# Nanobody mutations against a plasmid stabilization system protein

The target is a plasmid stabilization system protein from Sphaerospermopsis.

Target sequence: MNIAWTPKSLRSFKRLIRKYPNLRPLIEQTLLQLAEDPFYPSLRTHKLKGELANVWSCSIDYNYRILFEFVENTEDQQEAILLLNLGTHDEVY

Starting nanobody, numbered sequentially: QVQLVESGGGLVQPGRSLRLSCAASGYGFSALGSAWYRQAPGKQRELVASILRSGRTNYADSVKGRFTISRDNGKNTVYLQMNSLKPEDTAVYYCNVGGKVYWGQGTQVTVSS

All structures and binding effects described here are computed, and none is measured.

## CDR1, CDR2 and CDR3 across the site

The first variant mutates the binder from S to L at position 50 and from Y to W at position 102. S50 grazes target Q77, while Y102 lies against target D37 and hydrogen-bonds to it. The pair comes out far behind the starting design in the prediction. No reliable complex emerges, so neither mutation can be singled out, and the start remains the baseline.

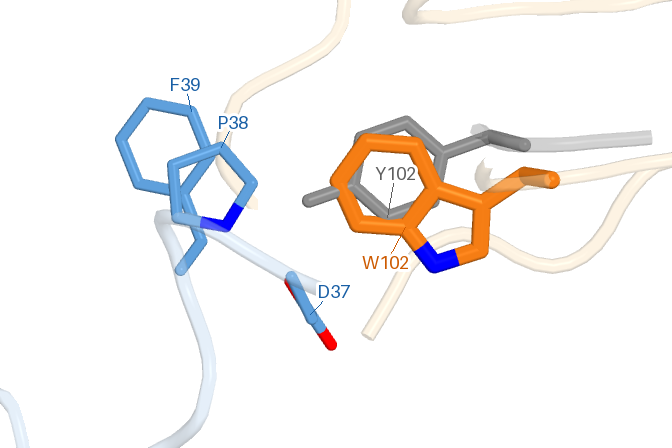
Y to W at position 102, with the old side chain gray, the new one orange, and target D37, P38 and F39 blue. Dashes in these pictures mark polar contacts in a single prediction; some don't hold up in repeat predictions, and the text doesn't count them.

In CDR1, L to Y at position 32 replaces a leucine nestled against target F39 and F70. This variant comes out far behind in the prediction and has no dependable placement. Tyrosine's rigid ring and polar hydroxyl probably fit poorly in this hydrophobic space.

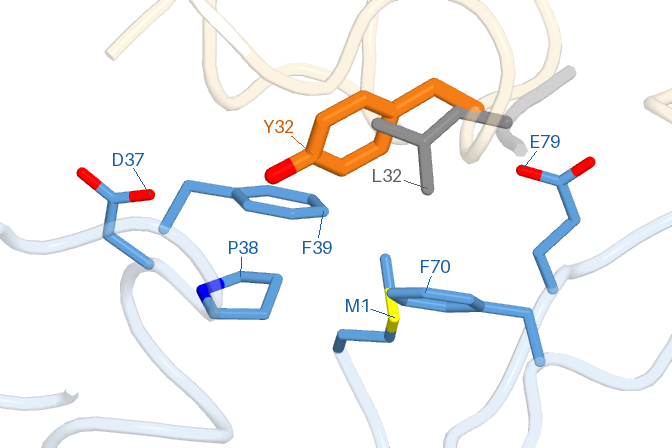
L to Y at position 32, among target M1, D37, P38, F39, F70 and E79.

In CDR2, R to K at position 53 alters a residue that hydrogen-bonds to the backbone of target F70 and, through its own backbone, to target E72. Lysine comes out ahead in the prediction and joins the baseline. It keeps both bonds and also rests against E72, suggesting that the slimmer positive side chain settles more easily beside this glutamate.

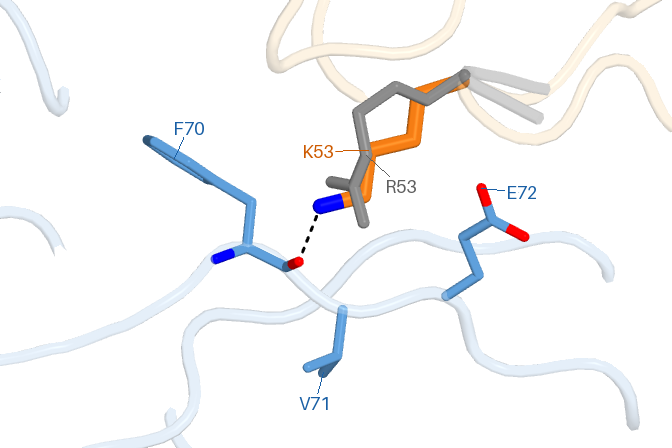
R to K at position 53, beside target F70, V71 and E72.

## Around target F70, E72 and Q77

The next variant combines G to V at position 28 with L to I at position 52. G28 skims target F39 and W56, and L52 leans on target E72 and Q77. In the prediction, the combination comes out far behind, without a trustworthy binding geometry. Both new side chains branch close to the backbone, and either might strain its loop.

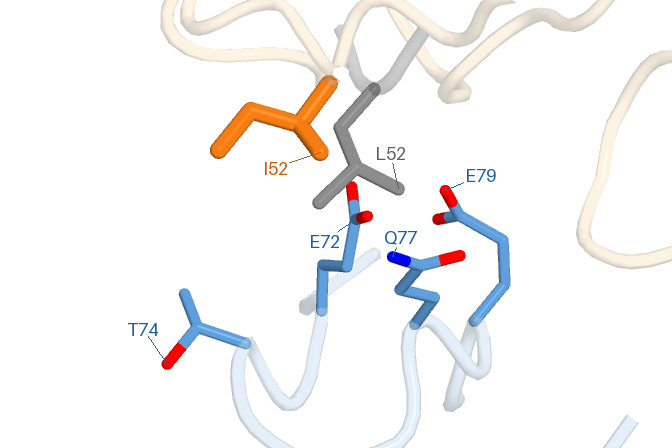
L to I at position 52, near target E72, T74, Q77 and E79.

G to N at position 33 accompanies L to Y at position 52. The glycine's backbone hydrogen-bonds to target E79, and the leucine touches target E72 and Q77. Together they come out behind in the prediction. N33 keeps the backbone bond, presses on E79 and bonds to E72, Y52 bonds to Q77, and binder V2 and Y102 gain contact with target F39. However, binder K53 loses its hold on E72, and binder S54 loses its side-chain bond there. The losses may outweigh the gains.

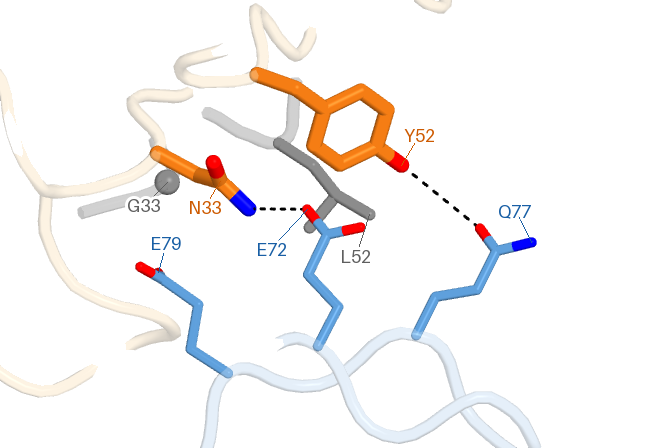
L to Y at position 52 and G to N at position 33, with target E72, Q77 and E79.

Another variant pairs A to G at position 31 with L to M at position 52. A31 sits against target W56 and F70, and L52 against target E72 and Q77. It comes out far behind in the prediction, and its position on the target is uncertain. Losing alanine's methyl group could loosen the aromatic contact, although methionine may also contribute.

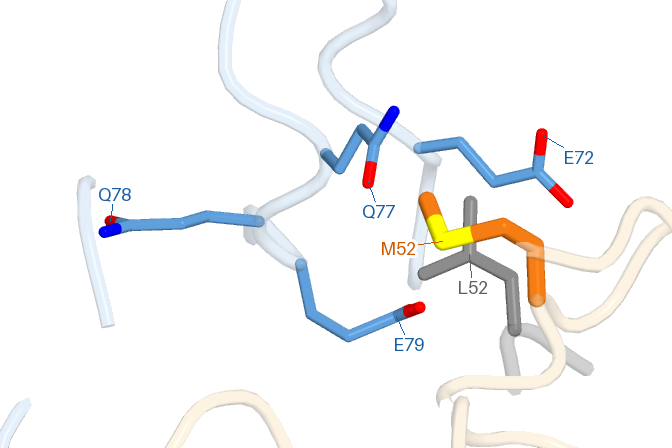
L to M at position 52, beside target E72, Q77, Q78 and E79.

S to K at position 54 replaces a serine that hydrogen-bonds to target E72 through both backbone and side chain. The lysine variant comes out behind in the prediction. K54 finds no lasting contact, although binder Q1 now meets target P41 and binder S50 bonds to target Q77. Here, opposite charge apparently cannot replace well-placed hydrogen bonds.

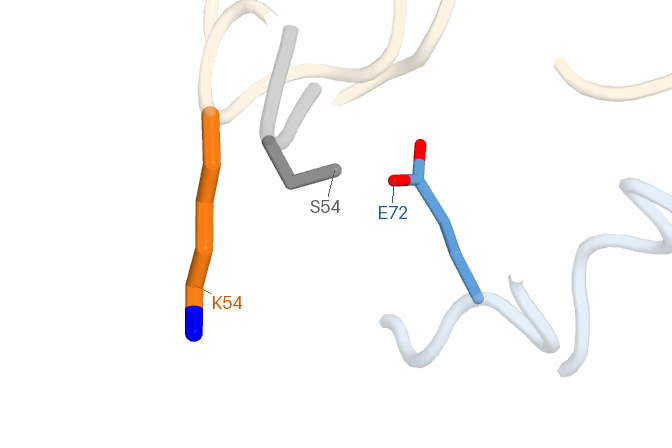
S to K at position 54, with target E72.

L to Y at position 32 returns, now on the K53 baseline, where the leucine contacts target F70. Once again it comes out far behind in the prediction, with no credible complex. The repetition supports the idea that tyrosine does not fit here.

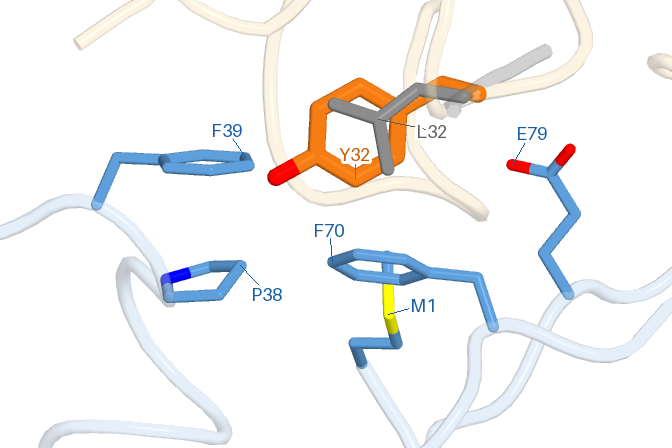
L to Y at position 32, near target M1, P38, F39, F70 and E79.

## The target strand from Q77 to E79

S to Y at position 54 is combined with G to R at position 98. S54 hydrogen-bonds to target E72, while G98 in CDR3 only brushes target M1 and E79. The result comes out far behind in the prediction and cannot be placed reliably. Both mutations put a large side chain in place of a small residue, so crowding at either site is plausible.

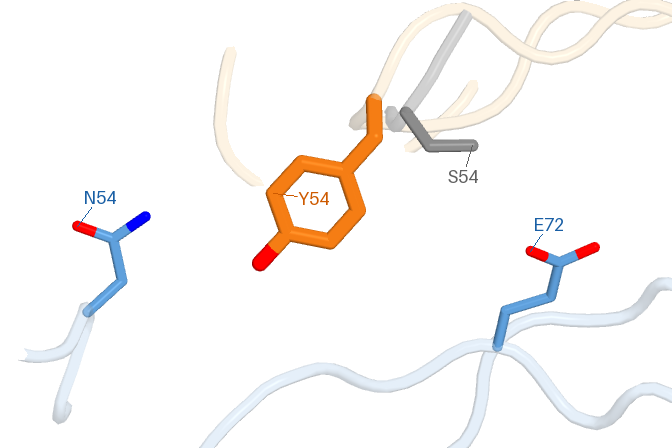
S to Y at binder position 54, with the target's N54 and E72.

L to R at position 52 puts a positive charge where leucine lies across target E72 and Q77. In the prediction, arginine comes out behind. It touches both residues and adds a hydrogen bond to Q77, but binder K53 no longer rests against E72 and binder S54 loses its side-chain bond there. The longer residue seems to unsettle its neighbors.

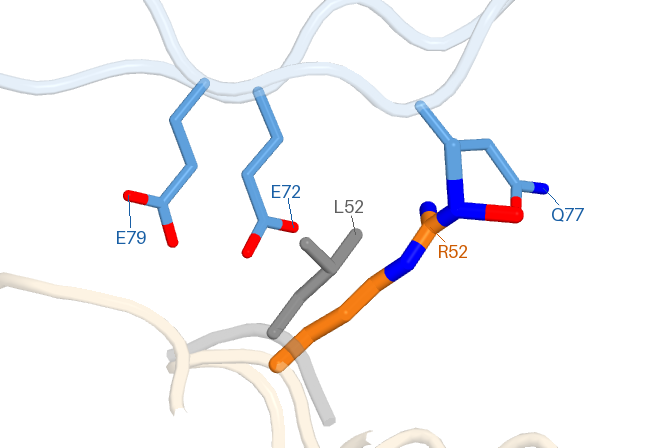
L to R at position 52, beside target E72, Q77 and E79.

G to S at position 99 adds a hydroxyl to CDR3, where glycine makes only faint contact with target E79. Serine comes out ahead in the prediction and is carried forward. Its backbone and side chain both hydrogen-bond to E79, and the backbone of binder R56 gains a bond to target Q77. A small donor probably satisfies the carboxylate without displacing anything nearby.

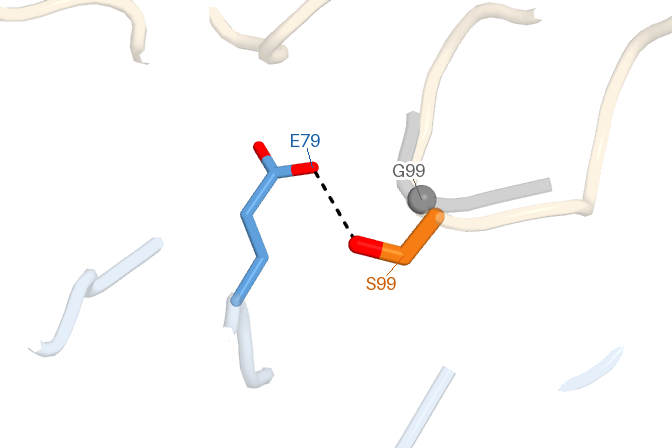
G to S at position 99, next to target E79.

L to M at position 52 now appears alone, replacing a leucine that spans target E72, T74 and Q77. It comes out behind the baseline in the prediction. Methionine retains E72 and Q77 but loses T74, and binder R56 loses its backbone bond to Q77. New bonds form from binder N58 to Q77 and from binder S99 to the backbone of target E79. Even so, leucine's compact, branched shape appears to suit this surface better than a flexible chain.

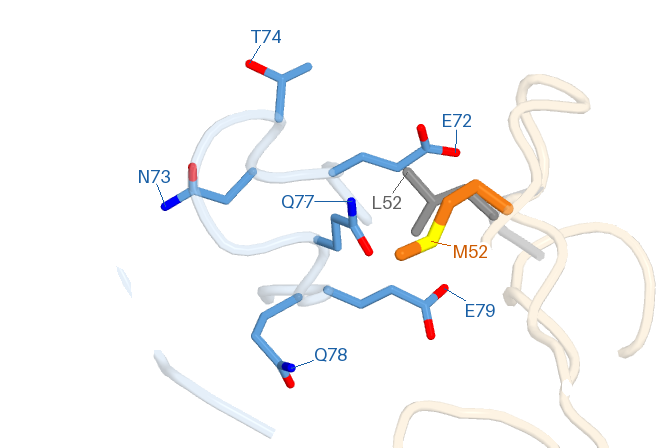
L to M at position 52, among target E72 to T74 and Q77 to E79.

## The patch around target F39

The next variant joins L to Y at position 32 with V to F at position 101. L32 rests on target F70, and V101 lightly contacts target M1 and A35 through P38. This pair comes out far behind in the prediction, leaving no reliable structure to inspect. Y32 alone has the same effect on earlier baselines, so little can be inferred about F101.

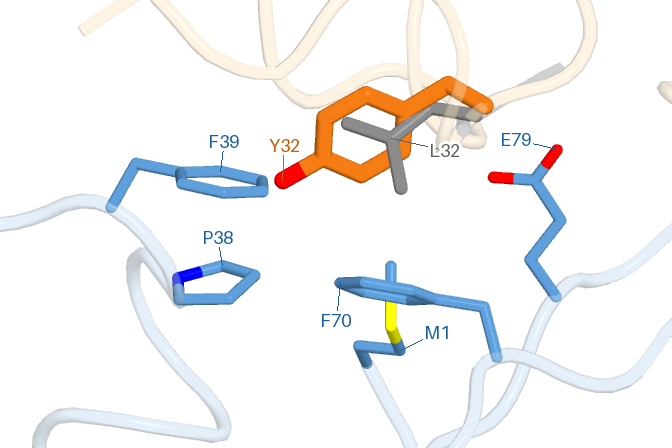
L to Y at position 32, surrounded by target M1, P38, F39, F70 and E79.

Y to L at position 27 comes with N to T at position 58. Y27 lies against target F39, and N58 against target Q77. In the prediction the variant comes out ahead, and both mutations enter the baseline. L27 and T58 touch the same partners as before, so the contacts neither explain the gain nor reveal which mutation supplies it.

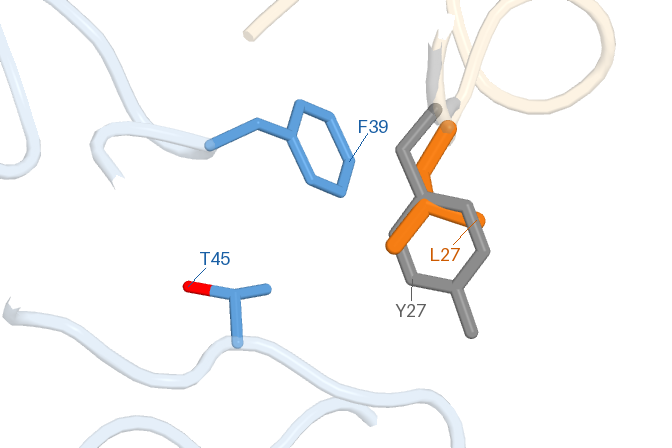
Y to L at position 27, near target F39 and T45.

## CDR2 and the turn around target T74

S to K at position 54 is now paired with R to S at position 56. S54 hydrogen-bonds to target E72, while R56 touches target T74 and bonds through its backbone to target Q77. The pair comes out ahead in the prediction and becomes the baseline. K54 keeps the backbone bond and lies along E72. S56 preserves the arginine's contacts and adds a side-chain bond to Q77, while binder V101 loses contact with target M1.

Since K54 alone falls behind on an earlier baseline, context seems to matter. Removing the nearby positive R56 may accommodate lysine, or S56 may provide the benefit itself.

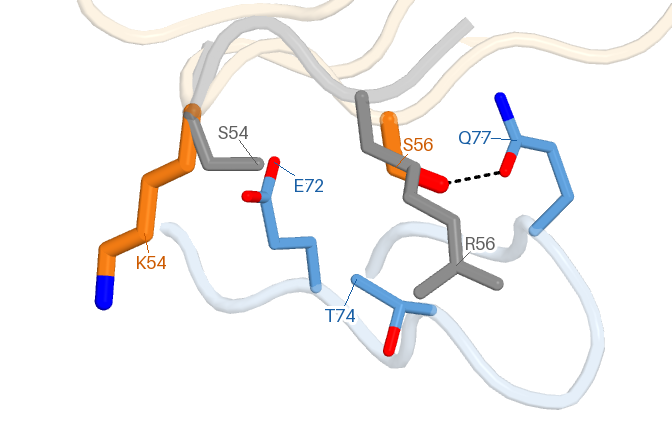
R to S at position 56 and S to K at position 54, with target E72, T74 and Q77.

G to Y at position 28 is coupled with K to N at position 53. G28 just reaches target F39 and W56, whereas K53 hydrogen-bonds to the backbone of target F70 and engages target E72. The variant comes out far behind in the prediction, with no convincing arrangement. Tyrosine might crowd CDR1, or asparagine might be too short to reach F70.

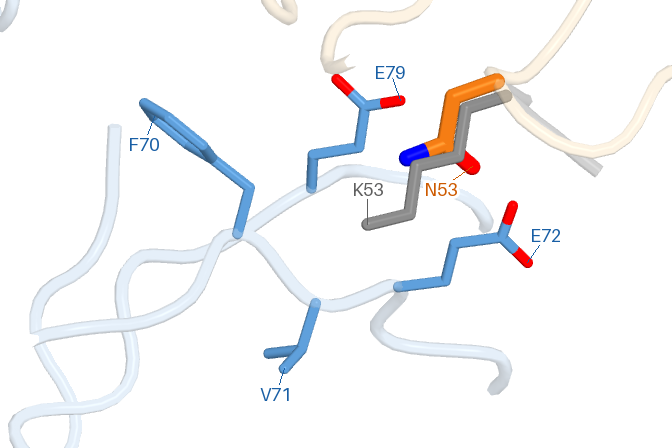
K to N at position 53, beside target F70, V71, E72 and E79.

L to F at position 52 accompanies T to I at position 57. L52 covers target E72, T74 and Q77, and T57 grazes Q77. These mutations come out far behind in the prediction. F52 keeps the leucine's partners, while I57 has no stable contact. Binder T58, S99 and V101 gain interactions with target Q77, E79 and M1, respectively, but binder S50 loses its bond to Q77 and binder K54 lets go of E72. Either mutation may shift CDR2 out of register.

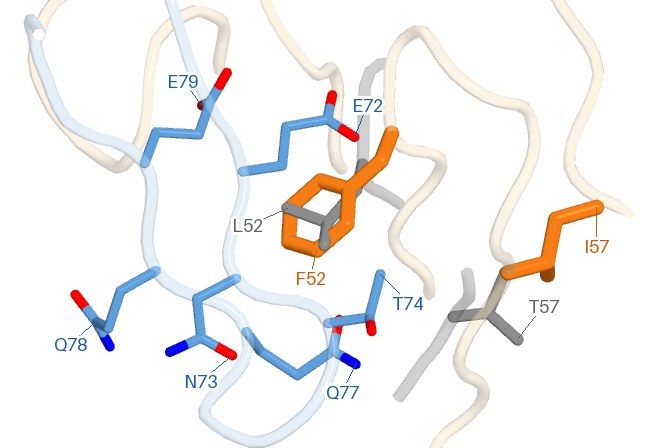
L to F at position 52 and T to I at position 57, with target E72 to T74 and Q77 to E79.

## The whole interface

The best design carries L27, K53, K54, S56, T58 and S99. It comes out far ahead of the start in the prediction, with a confidently modelled interface.

Final sequence: QVQLVESGGGLVQPGRSLRLSCAASGLGFSALGSAWYRQAPGKQRELVASILKKGSTTYADSVKGRFTISRDNGKNTVYLQMNSLKPEDTAVYYCNVGSKVYWGQGTQVTVSS

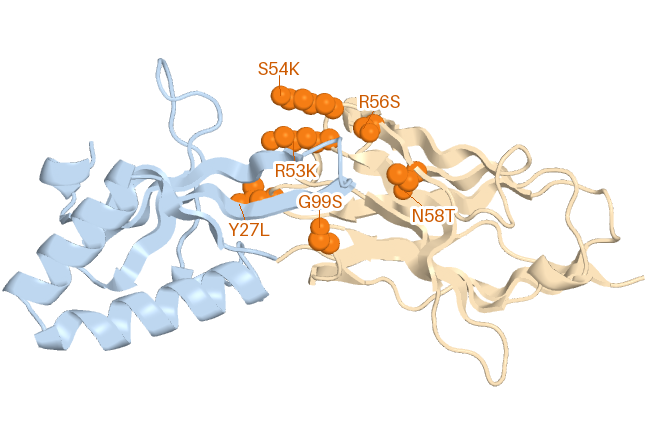
The final complex, with the target pale blue, the binder pale orange and the mutated side chains as orange spheres.

The predictions favor a binder whose CDR2 closely follows target E72, T74 and Q77. That means leucine at position 52, lysine at 53 reaching the backbone of target F70, and small polar residues at 50, 56 and 58. Position 54 does best when its backbone bond to E72 survives, with serine or with lysine alongside S56. Target E79 is served by the backbone of binder G33 and a small hydrogen-bond donor at 99.

On the target's aromatic patch of F39, W56 and F70, the favored binder places aliphatic L27, A31 and L32, with Y102 bonding to target D37 nearby.

The predictions argue against tyrosine at 32, against replacing L52, and against adding hydrogen bonds at the expense of CDR2's hold on E72. Larger residues at glycines 28 and 98 also warrant caution, although that evidence comes only from paired mutations.